User: A phenylalanine stands out among the alanines and charged residues on a helical face of this target, a stress-response A/B barrel domain-containing protein from Actinomycetes. How does the starting nanobody meet that face?

Target: MIFHINRLTPKANLGDEQVEACLDLLREVGETCPAVKSYVVGPHPVEGFAYGAVFVIEDLDGYYEYLNHPAHLRLELEGIGLLARFEAFDLTDSDDPEIKAKIEQVQARHFAEHPEIAALVAQAASFTRPGGEG

Starting nanobody: QVQLQESGGGSVQAGGSLTLSCAASGYTNKFNIIGWFRQAPGKENEGVAAIILSDDYATYADSVKGRFTISRDNAKDTVYLRMNSLKPEDTAIYYCASIRLDGSRSVPYAYWGQGTQVTVSS

The predicted pose of the binder on its target:
């Protein structure tokens, strides 16, 4: 099992309706992607983050399907620009000593296959600079 | 401190060829992906090609498939973009970028070069 965990804070200038639309992008992934076995989207009141999401995925094939699912692509294309802060990480019960590198390879393929998303992410990485607040 | 330096830009006539190079300096063995991006005047940054350093898996934007080839020197931290059958619409500043992933974080870090101009005349 791979537990894909997201932490996020929407930009301060967004109204409540826009924030809810951002969370609905995450919920649409959970509702529509067959590789997601279960999911949670809700408050994450930890310093620097307002919300969190957990997606439960069976394996690396499911992880690749999740990343490339149309709902997830929409989340990336429409959601990245709405965030002041974002962090994601994985937990796993895999005994494979190479699991971290294999997860990284799946992620690398996703970005390499979607240059428009890679460009958005590369530009967005600059909003985590000192002027980006954390 | 990681630095990326592009070279090999210039002017060619339509149908010509150029090869761009992206050299890493400072420290480079943490890179997962090297990508080529371009920005034409008045346009947004566009992804052109990318190569995954662990297995040399390469991808291309549809507009350049069959004309451009990304590759790297396995013994050096140098990535190449061979551009054939160049068109006036390929005119842009070309940037290489390193996109690094951390397996404990899914959000990539990006490091950019300064860019090299490619001009294709009719």
């Amino acid at each position: 099992m791979i537990f894909h965990i997201n932490r996020l804070t929407p930009k301060a200038n967004l109204g409540d309706e826009q924030v809810e639309a951002c969370l609905d992008l995450l919920r649409e992934v959970g509702e529509t992607c067959p590789a997601v076995k279960s999911y949670v989207v809700g408050p994450h009141p930890v310093e620097g983050f307002a919300y969190g999401a957990v997606f439960v995925i069976e394996d690396l094939d499911g992880y690749y399907e999740y990343l490339n699912h149309p709902a997830h692509l929409r989340l990336e294309l429409e959601g990245i620009g709405l965030l002041a802060r974002f962090e994601a990480f994985d937990l796993t019960d895999s005994d494979d000593p190479e699991i971290k590198a294999k997860i990284e390879q799946v992620q690398a393929r996703h970005f390499a296959e979607h240059p428009e998303i890679a460009a958005l992410v590369a530009q967005a990485a600059s909003f985590t600079r000192p002027g980006g607040e954390g | 401190q990681v630095q990326l330096q592009e070279s090999g830009g210039g002017s060619v006539q339509a149908g010509g060829s150029l090869t761009l190079s992206c050299a890493a300096s400072g420290y480079t063995n943490k890179f997962n992906i090297i990508g080529w991006f371009r920005q034409a005047p008045g346009k947004e940054n566009e992804g052109v090609a990318a190569i995954i350093l662990s297995d040399d898996y390469a991808t291309y934007a549809d507009s350049v498939k069959g004309r451009f080839t990304i590759s790297r020197d396995n013994a050096k931290d140098t990535v190449y973009l061979r551009m054939n059958s160049l068109k006036p619409e390929d005119t842009a500043i070309y940037y290489c970028a390193s996109i690094r992933l951390d397996g404990s974080r899914s959000v990539p870090y990006a490091y950019w070069g300064q860019g090299t101009q490619v001009t294709v005349s009719s």

Expert: The nanobody's CDR3 lies against that residue, target Phe111, and reaches a strand at Phe86 to Ala88. CDR2 covers the target helix from Gln105 to Glu113, while framework residues meet Ala118, Ala119 and Ala122. Numbering is sequential along each chain, with no antibody scheme. All structures and binding outcomes here come from a model, not from measurement.

User: How does the CDR3 variant S104R+R105W+S106P fare against the starting design?

Expert: It is predicted to fare about equally, so the start remains the current lead. Binder Trp105 packs against target Phe86, Ala88, Phe111 and Val121, and takes over the backbone hydrogen bond to Ala88 from position 106, where proline has no amide hydrogen to donate. Binder Val107 loses the strand and Pro108 loses target Phe111, so gains and losses may cancel.

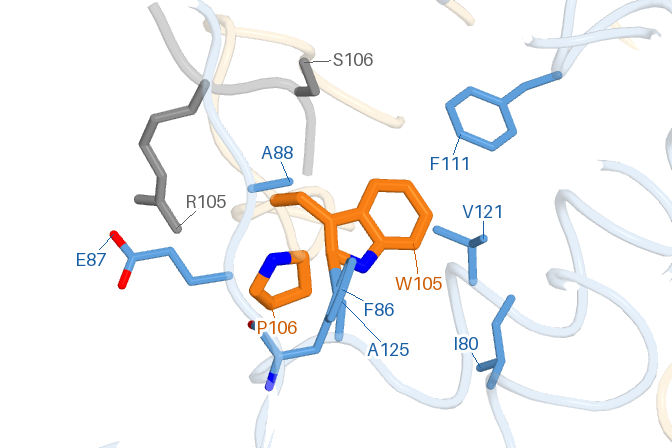
R105W and S106P near target Phe86, Ala88, Phe111 and Val121, with old side chains gray, new ones orange and target residues blue. Throughout, dashed lines are the polar contacts of just the one model drawn; a bond that most other predictions lack is treated as absent in the text.

User: Suppose R105I+S106G+Y111L were introduced into CDR3. What would happen to binding?

Expert: It would likely improve, and this variant becomes the current lead. Binder Gly106 keeps the backbone hydrogen bond to target Ala88, though the serine's bond to Gln107 is gone. Ile105 only grazes the strand, as arginine did, and binder position 111 has no lasting contact either way. The contacts don't explain the gain.

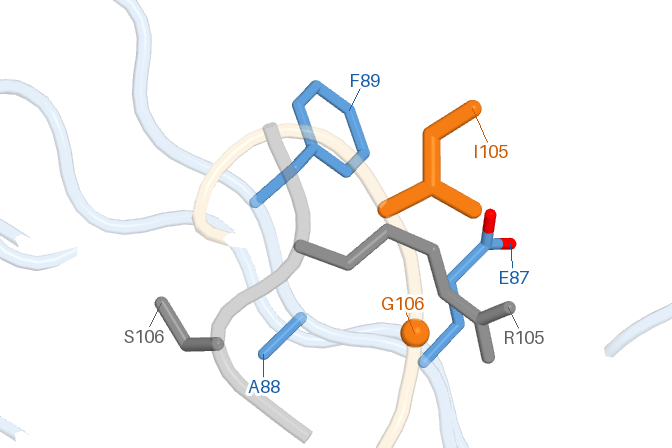
S106G and R105I beside target Glu87, Ala88 and Phe89.

User: Following I33R+T59S+G103S, one substitution in each CDR, how does the binder compare with the current lead?

Expert: It is predicted to bind far worse, with no reliable placement on the target. In the lead, binder Ile33 rests on target Ala108, Thr59 hydrogen-bonds to the Ala112 backbone, and the Gly103 backbone bonds to Glu104. A long, charged arginine may suit the small nonpolar Ala108 poorly, but any of the substitutions could contribute.

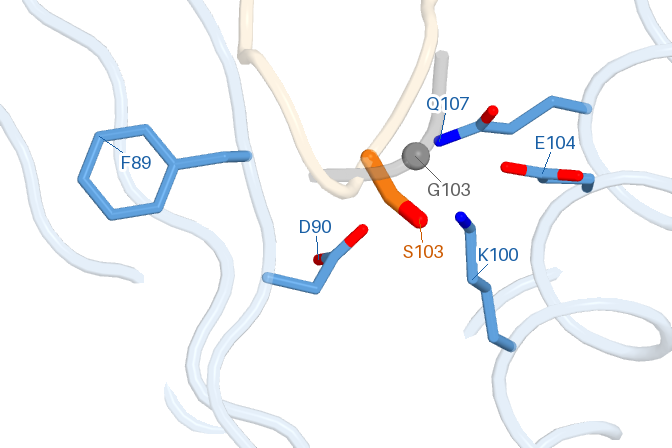
G103S near target Lys100, Glu104 and Gln107.

User: Does P108N+L111V, in CDR3, increase binding, decrease it or leave it unchanged?

Expert: The prediction is a decrease, with an uncertain binding position. Binder Pro108 sits against target Phe111 and Val121, whereas Leu111 makes no steady contact. A polar asparagine plausibly matches that hydrophobic patch less well and loosens the loop.

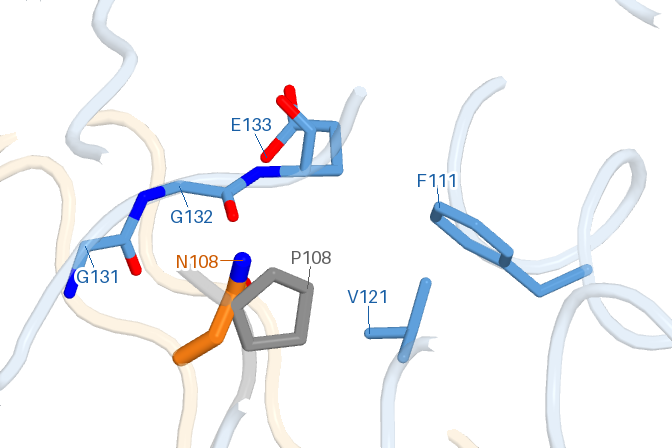
P108N near target Phe111 and Val121.

User: How does I52L+D102H+P108I fare?

Expert: Far worse in the prediction, which finds no dependable pose. Binder Ile52 in CDR2 normally fits against target Ala108, Arg109 and Ala112. Replacing Asp102 removes a negative charge near target Glu104, to no net benefit. Leucine and isoleucine keep positions 52 and 108 nonpolar, so shape may matter as well as hydrophobicity.

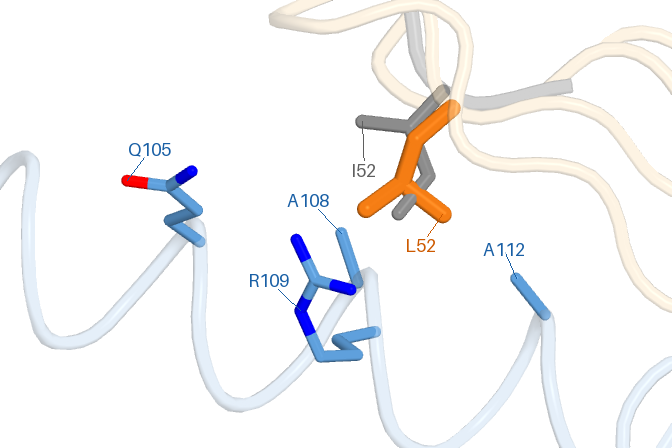
I52L beside target Gln105, Ala108, Arg109 and Ala112.

User: What would Y57W+G103H do to binding?

Expert: It would probably weaken. In CDR2, binder Trp57 packs on target Arg109, Ala112 and Glu113 but lacks the tyrosine's hydrogen bond to Glu113. His103 trades the backbone bond to target Glu104 for packing on Ile103 and Glu104 and a bond to Gln107, while binder Ile99 settles onto Ala118. The added packing may not repay the lost bonds to the glutamates.

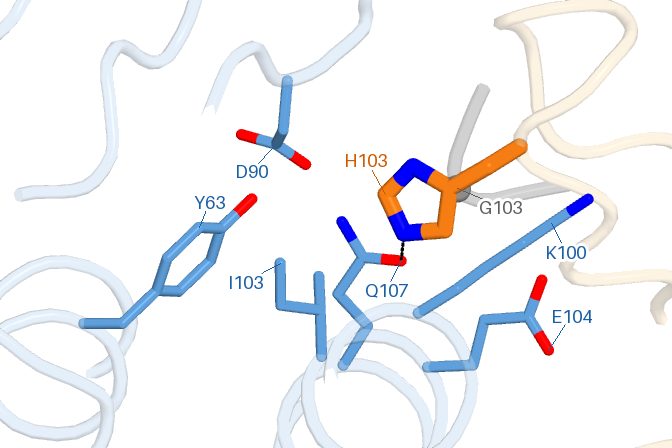
G103H among target Ile103, Glu104 and Gln107.

User: With I99F+G103R+V107L in CDR3, how does the binder compare?

Expert: It is predicted to bind far better and becomes the current lead. Binder Phe99 covers target Ala118, Ala119 and Ala122, where isoleucine just brushed Ala118. Arg103 forms a salt bridge with target Glu104, despite the like charge of nearby Lys100. Leu107 extends beyond target Phe86 to Val121 and Ala125.

The pose shifts too, bringing binder Ile33 onto target Phe111 and Ala112, and moving binder Phe37 from Ala118 to Pro115. Alanines leave room for large nonpolar partners, so fuller packing and the charge pair probably help, though their shares cannot be separated.

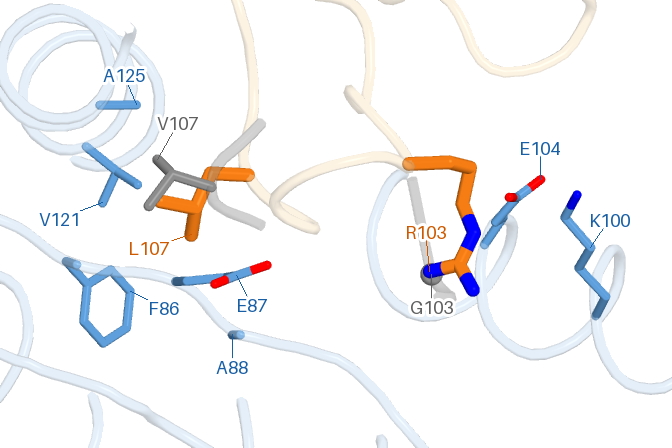
V107L and G103R with target Phe86, Lys100, Glu104, Val121 and Ala125.

User: Is binding raised, lowered or unchanged by D102T+L107G+Y109I, also in CDR3?

Expert: Greatly lowered, by prediction, and the model cannot place the binder with confidence. Threonine cannot keep the salt bridge that binder Asp102 makes with target Arg129 in the lead. Glycine removes the Leu107 side chain from target Phe86, Val121 and Ala125. Both losses look more costly than changing binder Tyr109, which only skims the target.

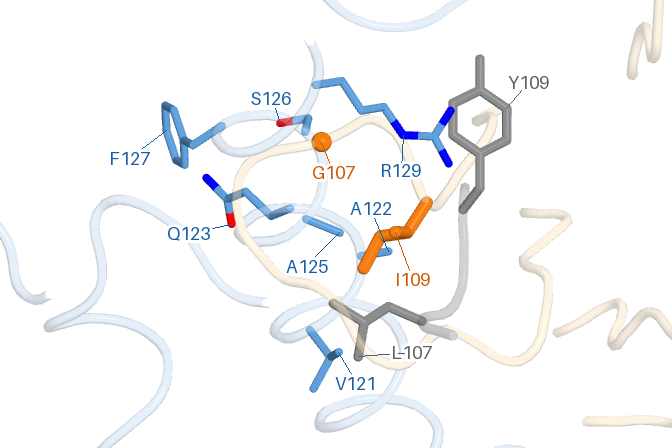
L107G and Y109I near target Val121, Ala122, Ala125 and Arg129.

User: How does L101D+R103Y do against the current lead?

Expert: It is expected to do far worse, and no clear pose emerges. Binder Leu101 packs on target Glu104, Gln107 and Phe111, so aspartate would put a negative charge beside a glutamate and an aromatic ring. Tyrosine also gives up the Arg103 salt bridge. Together they probably spoil the charge match around Glu104.

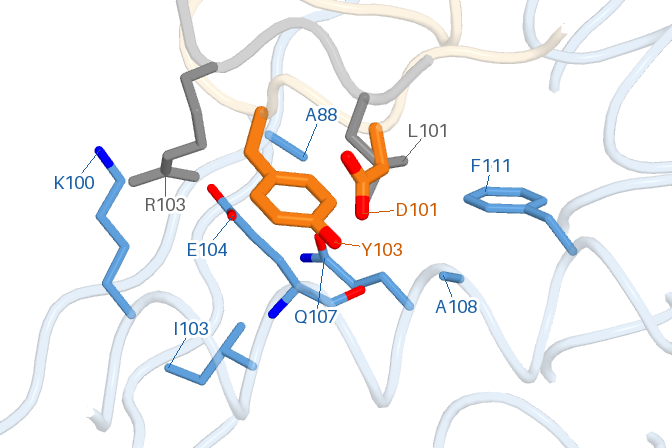
R103Y and L101D near target Lys100, Glu104, Gln107 and Phe111.

User: Suppose the binder carried I52P+I105V. What then?

Expert: Binding would probably weaken sharply, and the pose is unresolved. In the lead, binder Ile105 packs on target Glu87 and makes the backbone bond to Ala88, a bond valine could in principle keep. Proline seems more disruptive, since it could distort CDR2 where Ile52 meets the target helix.

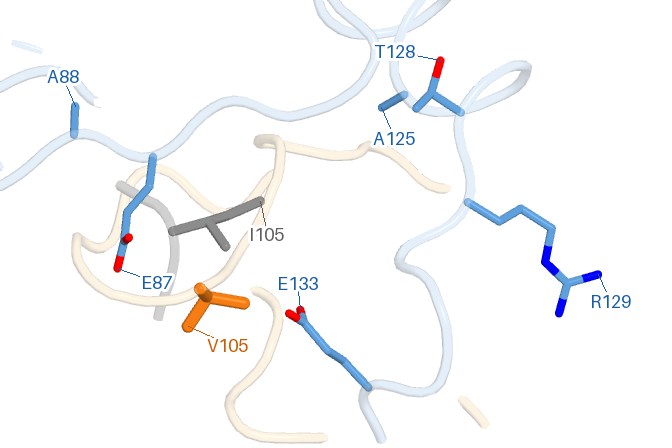
I105V near target Glu87 and Ala88.

User: After Y57W+L101F+L111Y, how does the binder compare?

Expert: It is modelled as binding far worse. Binder Trp57 loses the hydrogen bond to target Glu113 and the packing on Arg109. Phe101 touches target Ala108 instead of Glu104, and Tyr111 reaches Arg129. The pose moves, breaking hydrogen bonds from binder Gly47 to target Glu116 and from Thr59 to the Ala112 backbone. The larger rings may push the binder off these polar anchors.

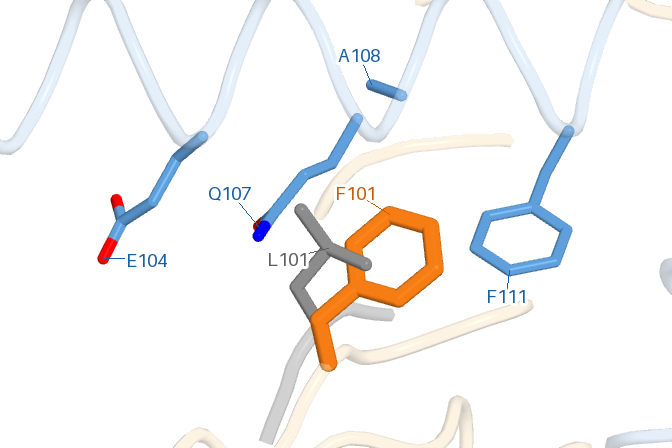
L101F among target Glu104, Gln107, Ala108 and Phe111.

User: How would you classify the effect of I52L+D55F+S104N?

Expert: As a large predicted decrease, without a trustworthy pose. Binder Asp55 in CDR2 hydrogen-bonds to target Gln105 and forms a salt bridge with Arg109, and phenylalanine can do neither. Ser104 hardly touches the target. Every variant replacing Ile52 has fared far worse, though always with other substitutions present.

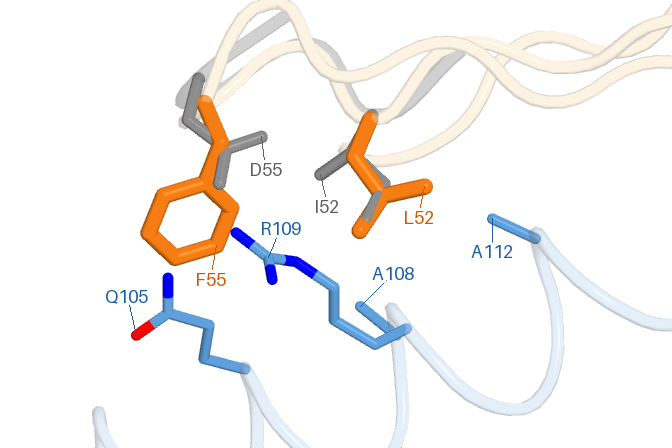
I52L and D55F near target Gln105, Ala108, Arg109 and Ala112.

User: And how does K30S+S104T fare?

Expert: It is predicted to fare better and becomes the current lead. In CDR1, binder Lys30 had no steady contact, while serine lightly touches target Ala101, Glu104, Gln105 and Ala108. Neighbouring binder Phe31 now packs on target Phe111. Thr104 grazes target Glu87 much as serine did, and binder Ile105 loses its packing there. The shorter residue at position 30 may let CDR1 approach the helix, although it is not tested alone.

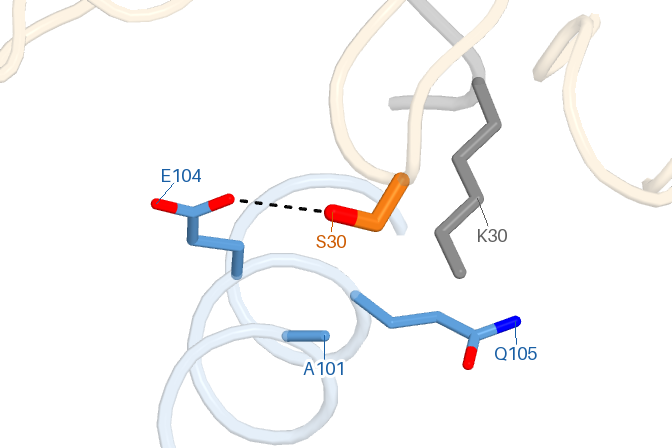
K30S near target Ala101, Glu104 and Gln105.

User: What would happen with L53S+A58T+Y109I?

Expert: Binding would probably weaken. Binder positions 53 and 58 in CDR2 have no steady target contact before or after, and Ile109 brushes target Ala122 just as tyrosine did. The contacts offer no explanation, though loop shape could be involved.

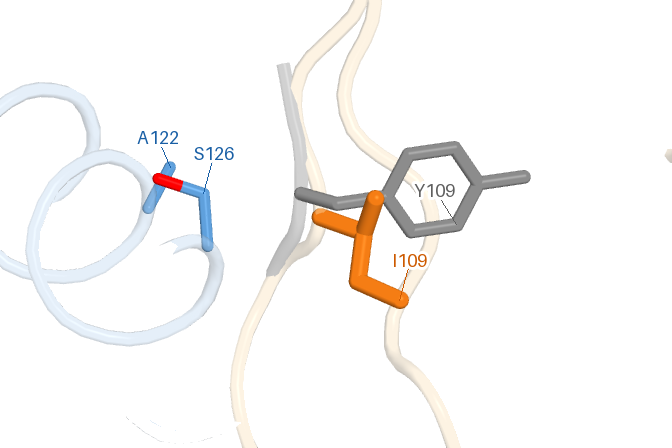
Y109I near target Ala122 and Ser126.

User: Following N32G+L111Y, how does the binder compare with the current lead?

Expert: It is predicted to bind far worse. Neither binder position 32 in CDR1 nor 111 in CDR3 holds a steady contact in either form, yet binder Leu101 loses its packing on target Glu104. That seems too little to explain the drop, so an indirect effect on the loops is possible.

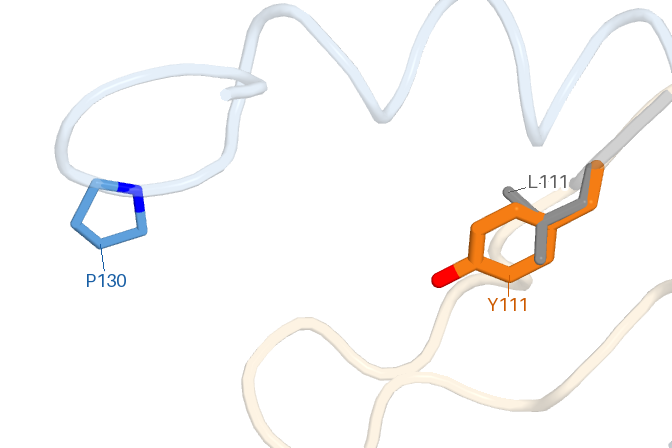
L111Y near target Pro130.

User: Which design is best overall?

Expert: The one carrying R105I+S106G+Y111L, I99F+G103R+V107L and K30S+S104T. It is predicted to bind far better than the start, with a confidently modelled interface.

Final nanobody: QVQLQESGGGSVQAGGSLTLSCAASGYTNSFNIIGWFRQAPGKENEGVAAIILSDDYATYADSVKGRFTISRDNAKDTVYLRMNSLKPEDTAIYYCASFRLDRTIGLPYALWGQGTQVTVSS

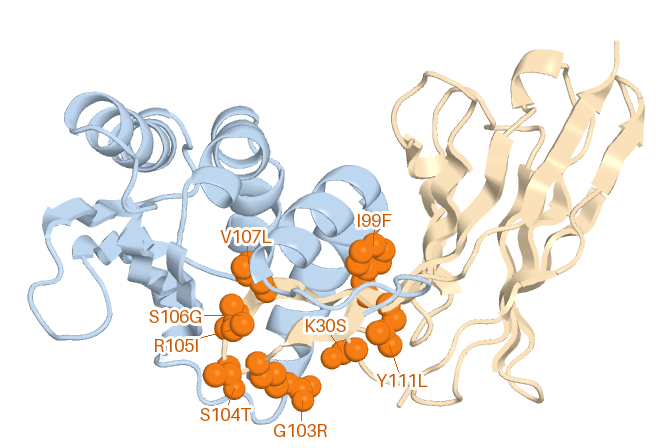
The whole final complex, with the target pale blue, the binder pale orange and side chains that differ from the start as orange spheres.

User: What does this target want from a binder?

Expert: The predictions favor nonpolar cover over its helices. Binder Phe31, Ile33 and Pro108 gather around target Phe111, and Ile52 fits against Ala108 and Ala112. A large aromatic at binder position 99 suits target Ala118, Ala119 and Ala122, while leucine at 107 spans Phe86, Val121 and Ala125.

Around that core they favor matched polar partners: binder Arg103 for target Glu104, Asp55 for Gln105 and Arg109, Tyr57 for Glu113, Thr59 for the Ala112 backbone, and a CDR3 backbone bond to Ala88. A small residue appears to suit binder position 30.

They disfavor variants that put charge at binder positions 33 or 101, replace Ile52 or Pro108, strip the side chain from 107, or swap Asp55 or Tyr57 for a bulkier ring. Even residues away from the interface may not be free to change. Since the substitutions all come in groups, each preference for a single position remains an inference.